The starting design was a largely helical minibinder of 77 residues, set against the ribonuclease P protein component from Eubacteriales.

Target sequence: MKPVTLKLNKEYKRAYYRGSYKAGPLLVTYMVKNNRRMIRYGITTGKKIGNAVKRNRSRRIIRAAFRQFLDDFSFSDFPEGLDFVFVAREKTPEAKSTDLYKAMRYQVSHLLSKQK

Starting binder: HEESSESNDEKVFPLFEQQTDDELIRILFEVGLSEDEAELVLYYRDAGDVKRMKEVMGSEKFYEALEKVMDKLEFDQ

In silico complex, binder last:
């Protein structure tokens, strides 16, 4: 599945304000229903996590992890659609990509279980 | 359990965490905090204590600062 990305800051803000969330040391995940019948996502970084190289690595491993999660997980139980926002944390740029995937898988699965 | 201002405050705390000290102090001055108040907010941010951050700022300035924080974050498509 090819994920669709969020395009506008207001879509990120909606997830922060209206969504549910789960935080961990490598990642914070926000999730909110979108009524577009698709899965969309966005990635947020701030300067506290590091320089541009570290921010870019954080984005790359988060992006790869979510693409893998979409390959491994069915959203058929959520037909109205979902937006995700993933926020990098200070330890994210140094994480193993496998550890980031595990964190994301746990957090997204946790949030989805609360929707049913 | 559910919603309270404290619960919503914990949800947005990670966004404040994304700012460097210099970035956050500048925002805090922009919303009208004194130097002493801004130093306390930084202290509580570093301690992870969003409740006390909001106590120092008051609700109005807390959400004004949050909006400025969200506008400065890098969002990616």

All structures and changes in binding described here were computed, not measured.

The binder's first helix lay across the target's sheet, with K11 against target Y21 and Y30, and Q18 near target K47 and K48. From its fifth helix, M70 rested on target K13, Y16 and Y17. A short binder strand, E74 to D76, paired with the target backbone at I43 and T45, its acidic side chains meeting target R55, R59 and R63. Each candidate carried substitutions in the best binder so far, called the template.

## Candidate 1: P14K/Q18H

In the first helix, P14 touched target V28, while Q18 hydrogen-bonded to the backbone of target G46 and A88. Compared with the template, P14K/Q18H produced far looser predicted binding. No reliable pose emerged, so contacts could not explain the loss.

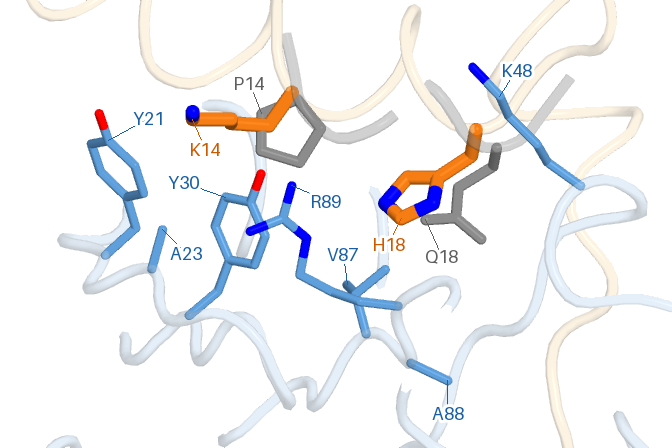
P14K/Q18H near target Y21, Y30, V87 and R89, with old side chains gray, new ones orange and target residues blue. Here and below, any dashes link polar atoms that lie close in one sampled model; the text goes by what most predictions agree on, which may be fewer bonds.

## Candidate 2: Q18D/D76F

Q18 also leaned on target V87, and D76, in the strand, paired with target I43 and bridged to R63. Judged against the template, Q18D/D76F diminished predicted binding. D18 traded the glutamine's contacts for a salt bridge to target R89, and F76 kept only its packing on target R59. Lost backbone hydrogen bonds at either site may have been responsible.

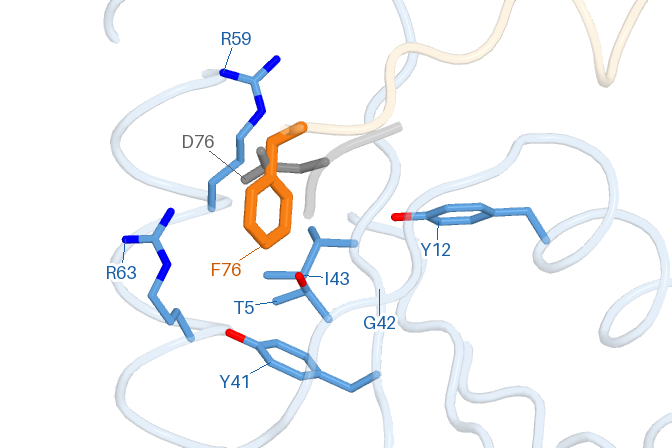
D76F beside target Y12, I43, R59 and R63.

## Candidate 3: E17Q/R45E

Consider next E17Q/R45E. E17 formed a salt bridge with target R89, and R45, in the third helix, sat near the like-charged target K48. The pair was predicted to hurt binding. Q17 still hydrogen-bonded to R89, but E45 found no lasting partner, so reversing the charge apparently bought nothing. Binder Q18 also lost its bonds to target G46 and A88.

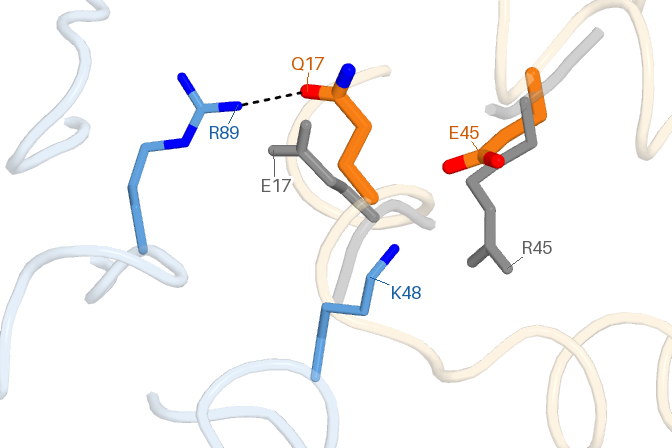
E17Q/R45E with target K48 and R89.

## Candidate 4: L15W/M70F

L15W/M70F enlarged two residues that both touched target Y16, with M70 also covering K13 and Y17. The computed verdict was a badly impaired binder. Its placement was uncertain, so crowding by the new rings remained only a guess.

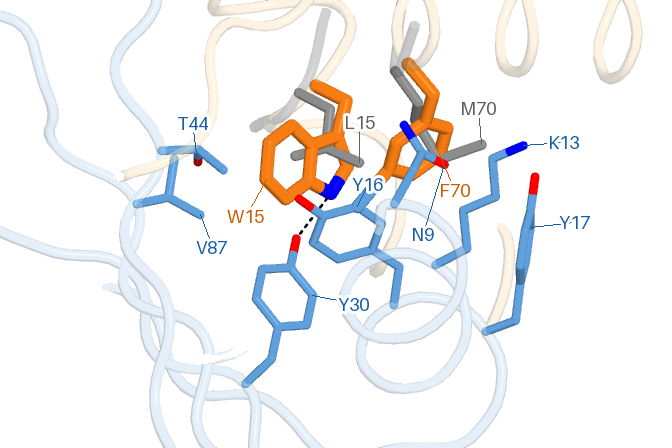
L15W/M70F near target K13, Y16, Y17 and Y30.

## Candidate 5: R45L/L73I

R45 lay near target K48, and L73, in the loop before the strand, touched target T44. Once R45L/L73I was introduced, the binder was predicted to be much weaker. L45 made no stable contact and I73 still met T44, but binder E74 lost its side-chain hydrogen bond to target T45 and its packing on R55. The beta-branched isoleucine may have disturbed the strand, although R45L could have contributed.

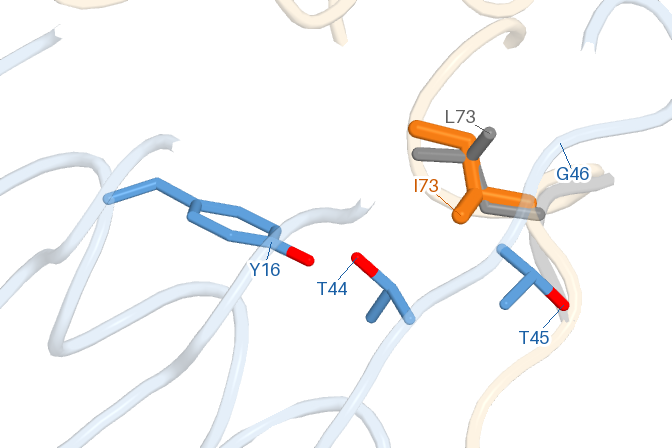
L73I beside target Y16, T44, T45 and G46.

## Candidate 6: N8Q/F75H

N8, in the first helix, had no regular partner, while F75, in the strand, lay against target N9 and Y12. Relative to the template, N8Q/F75H produced tighter modelled binding. H75 stayed on Y12, reached target T44 and hydrogen-bonded to target N9 and Y16, while binder D71 released N9. Q8 only grazed target Y16 and Y17. Histidine seemed the likelier contributor, offering a flat ring with polar atoms to a partly polar site. Both substitutions entered the template.

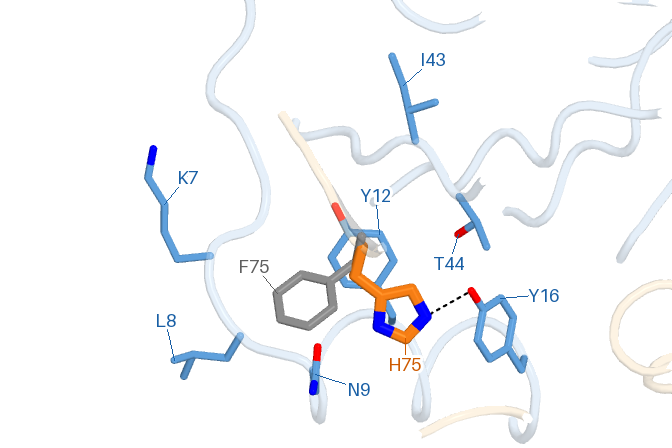
F75H among target N9, Y12, Y16 and T44.

## Candidate 7: M70H/D76F

M70 covered target K13, Y16 and Y17, and D76 now bridged to target R59. Against the new template, M70H/D76F conferred weaker predicted binding. H70 kept its neighbours and hydrogen-bonded to Y17, but binder E67 lost its own bond to Y17, and binder D71 its bridge to K13. F76 retained the backbone pairing without the charge. The missing salt bridges offered a plausible explanation.

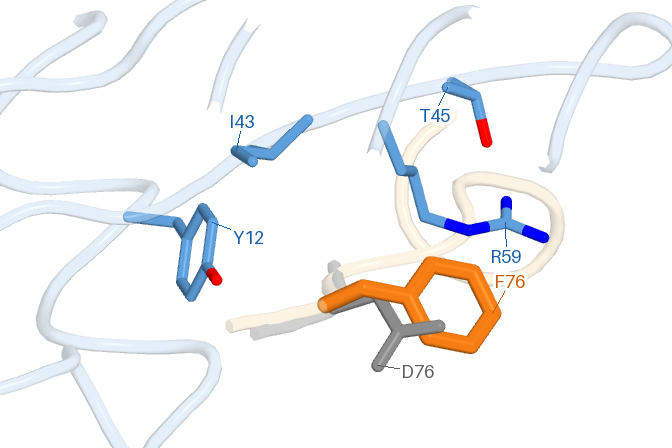
D76F with target Y12, I43, T45 and R59.

## Candidate 8: K11L/D21Q

Take K11L/D21Q next. K11 hydrogen-bonded to the backbone of target Y17 and G19, while D21, in the second helix, brushed target K48. In the prediction, binding suffered severely. L11 still lay on target Y21 and Y30 but could not replace the lysine's amine, and Q21 had no persistent contact. Losing those hydrogen bonds at the end of the target helix probably mattered.

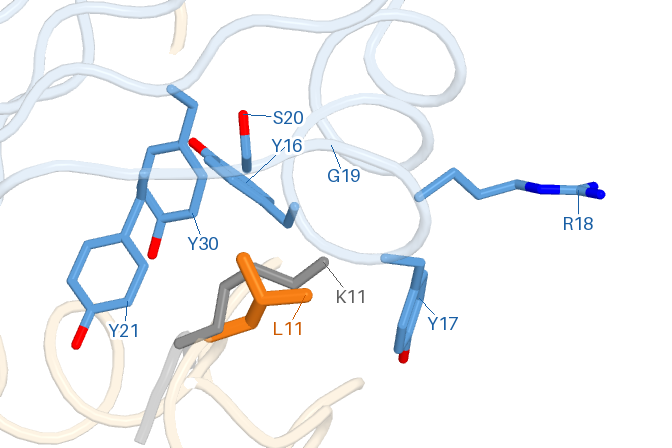
K11L beside target Y17, G19, Y21 and Y30.

## Candidate 9: E2R/P14F

E2R/P14F changed a free residue near the N terminus and the proline on target V28. The verdict was lower predicted affinity. R2 stayed unengaged, while F14 spread over target Y21, A23, V28 and R89. That broader contact left the decline unexplained.

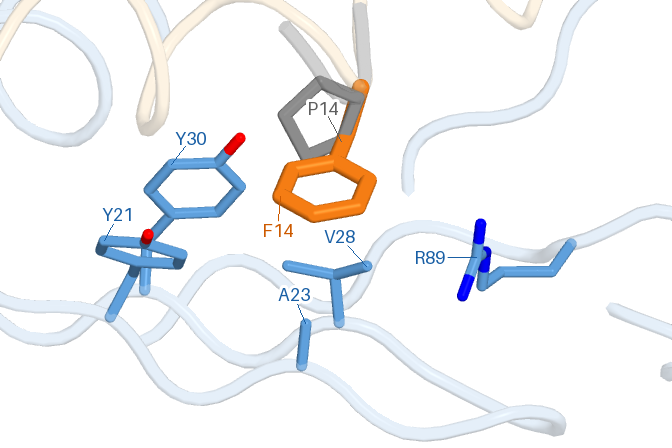
P14F with target Y21, A23, V28 and R89.

## Candidate 10: S7E/Q18L

S7, in the first helix, had no steady contact, whereas Q18 touched target V87 and bonded to the backbone of G46 and A88. With S7E/Q18L in place, the binder became far tighter in the model. L18 gave up those side-chain bonds, kept its main-chain bonds to target K47 and K48, and nestled against target I49 and V87. E7 remained free, so the gain probably came from leucine suiting this hydrophobic patch, though it was never tested alone. Both substitutions were carried forward.

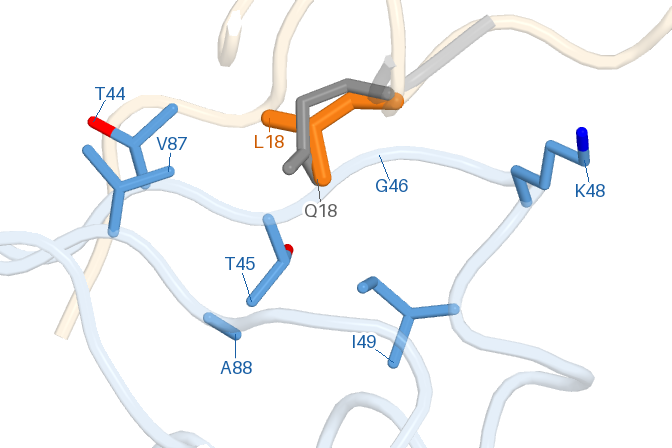
Q18L among target G46, K48, I49, V87 and A88.

## Candidate 11: K11A/M70I

K11 still held the backbone of target Y17 and G19, and M70 sat on target K13, Y16 and Y17. Compared with the updated template, K11A/M70I gave looser computed binding. I70 kept the same partners, although binder Y63 came off Y17. A11 lost the amine's hydrogen bonds and the packing on target Y30, making it the stronger suspect.

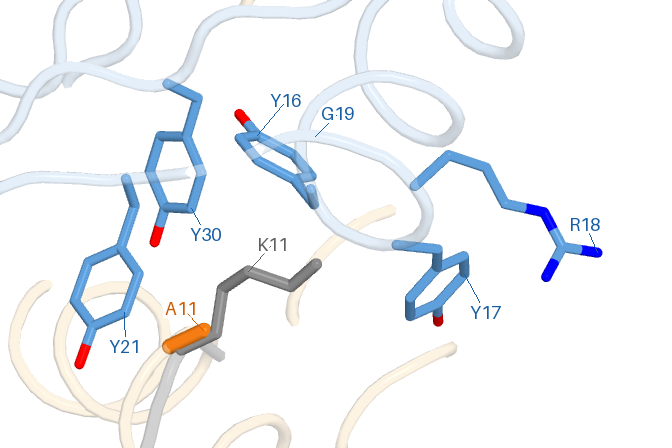
K11A near target Y17, G19, Y21 and Y30.

## Candidate 12: E17Q/M70I

E17 was paired with target R89, and M70 lay on the target helix bearing Y16 and Y17. Judged against the template, E17Q/M70I left predicted binding about the same, and was not kept. Q17 hydrogen-bonded to R89 and I70 preserved the packing. Both seemed tolerable, which pointed to K11A in candidate 11 and, less securely given the older template, R45E in candidate 3.

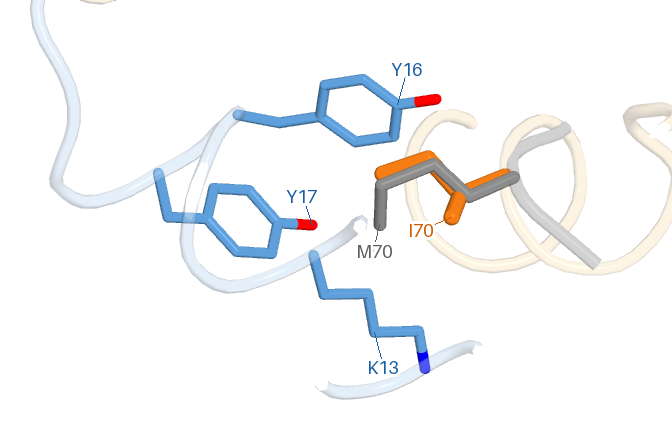
M70I against target K13, Y16 and Y17.

## Candidate 13: K11A/L73V

Now for K11A/L73V, which shortened the lysine bonded to target Y17 and G19 and the leucine on target T44. It was predicted to harm binding. V73 still touched T44, while A11 again lacked the lysine's side-chain bonds. This fitted a need for the amine, without clearing the valine.

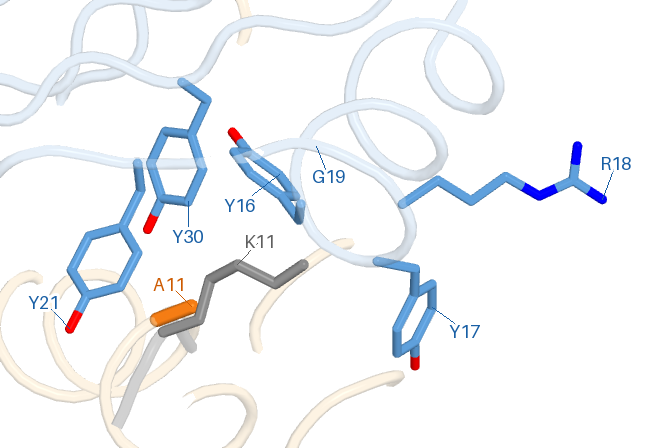
K11A with target Y16 through G19, Y21 and Y30.

## Candidate 14: D21P/L73K

D21P/L73K replaced a residue that skimmed target K48 and another that rested on target T44. The modelled verdict was an impaired binder. Neither P21 nor K73 held a target contact. Losing the leucine's nonpolar packing was one likely cost, and proline may also have altered the start of the second helix.

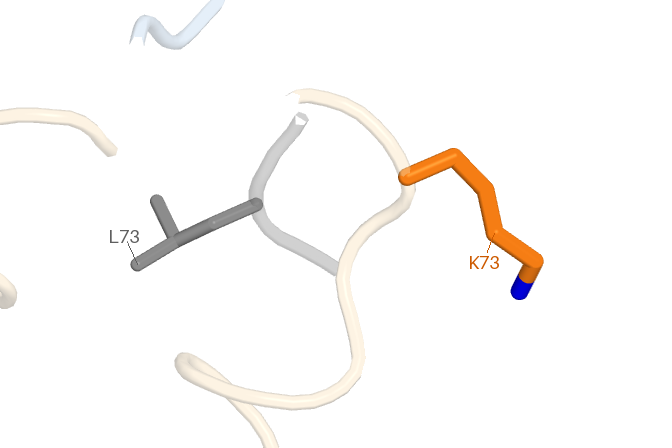
L73K, with the old binder laid onto the new pose and no target residue close enough to draw.

## Candidate 15: E2S/E23K

E2 was unengaged, and E23, in the second helix, lay against target K47. Once E2S/E23K was made, expected affinity fell. S2 found no partner, K23 put a positive charge beside K47, and binder L18 slipped off target V87. Repulsion between the lysines was the simplest reading.

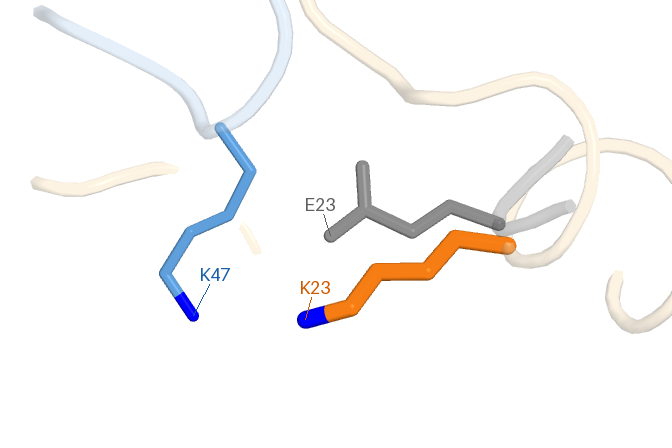
E23K beside target K47.

## Candidate 16: D21N/L73Y

D21 lightly touched target K48, and L73 sat on target T44. Set against the template, D21N/L73Y produced much looser predicted binding. N21 made no lasting contact, while Y73 reached target T44 and G46. Binder L18 lost its backbone bond to target K47 and its packing on I49, and binder D46 lost a salt bridge to target K48. The bulky ring may have displaced this region, though a role for D21N could not be excluded.

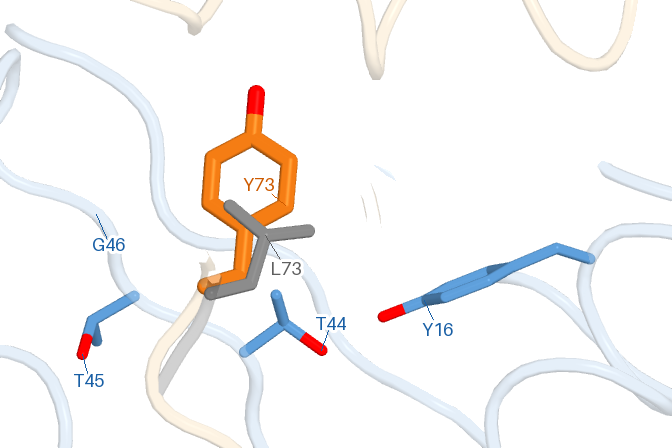
L73Y near target Y16, T44, T45 and G46.

## The final design

The best design was candidate 10, carrying S7E/N8Q/Q18L/F75H. It was predicted to bind far better than the start, with a confidently modelled interface.

Final binder: HEESSEEQDEKVFPLFELQTDDELIRILFEVGLSEDEAELVLYYRDAGDVKRMKEVMGSEKFYEALEKVMDKLEHDQ

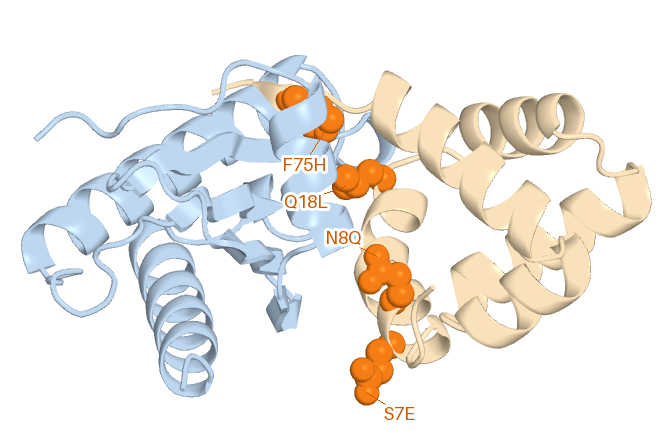
The final complex, with the target pale blue, the binder pale orange and the S7E/N8Q/Q18L/F75H side chains as orange spheres.

On the binder's first helix, the predictions favored lysine at 11, to reach the backbone of target Y17 and G19, and leucine at 18, against target I49 and V87. In the strand they favored histidine's polar ring at 75, between an acidic E74, never varied, facing target R55 and R59, and D76, paired with target I43. Binder position 70 accepted methionine or isoleucine over the target's tyrosines, position 17 accepted glutamate or glutamine, and position 73 fared best as leucine.

The predictions disfavored large rings at binder positions 14, 15, 70, 73 and 76, a positive charge at 23, and removal of the amine at 11. Every candidate replacing binder D21 or R45 also lost ground, despite their unpromising contacts. Because substitutions always came in pairs, each of these preferences remained an inference.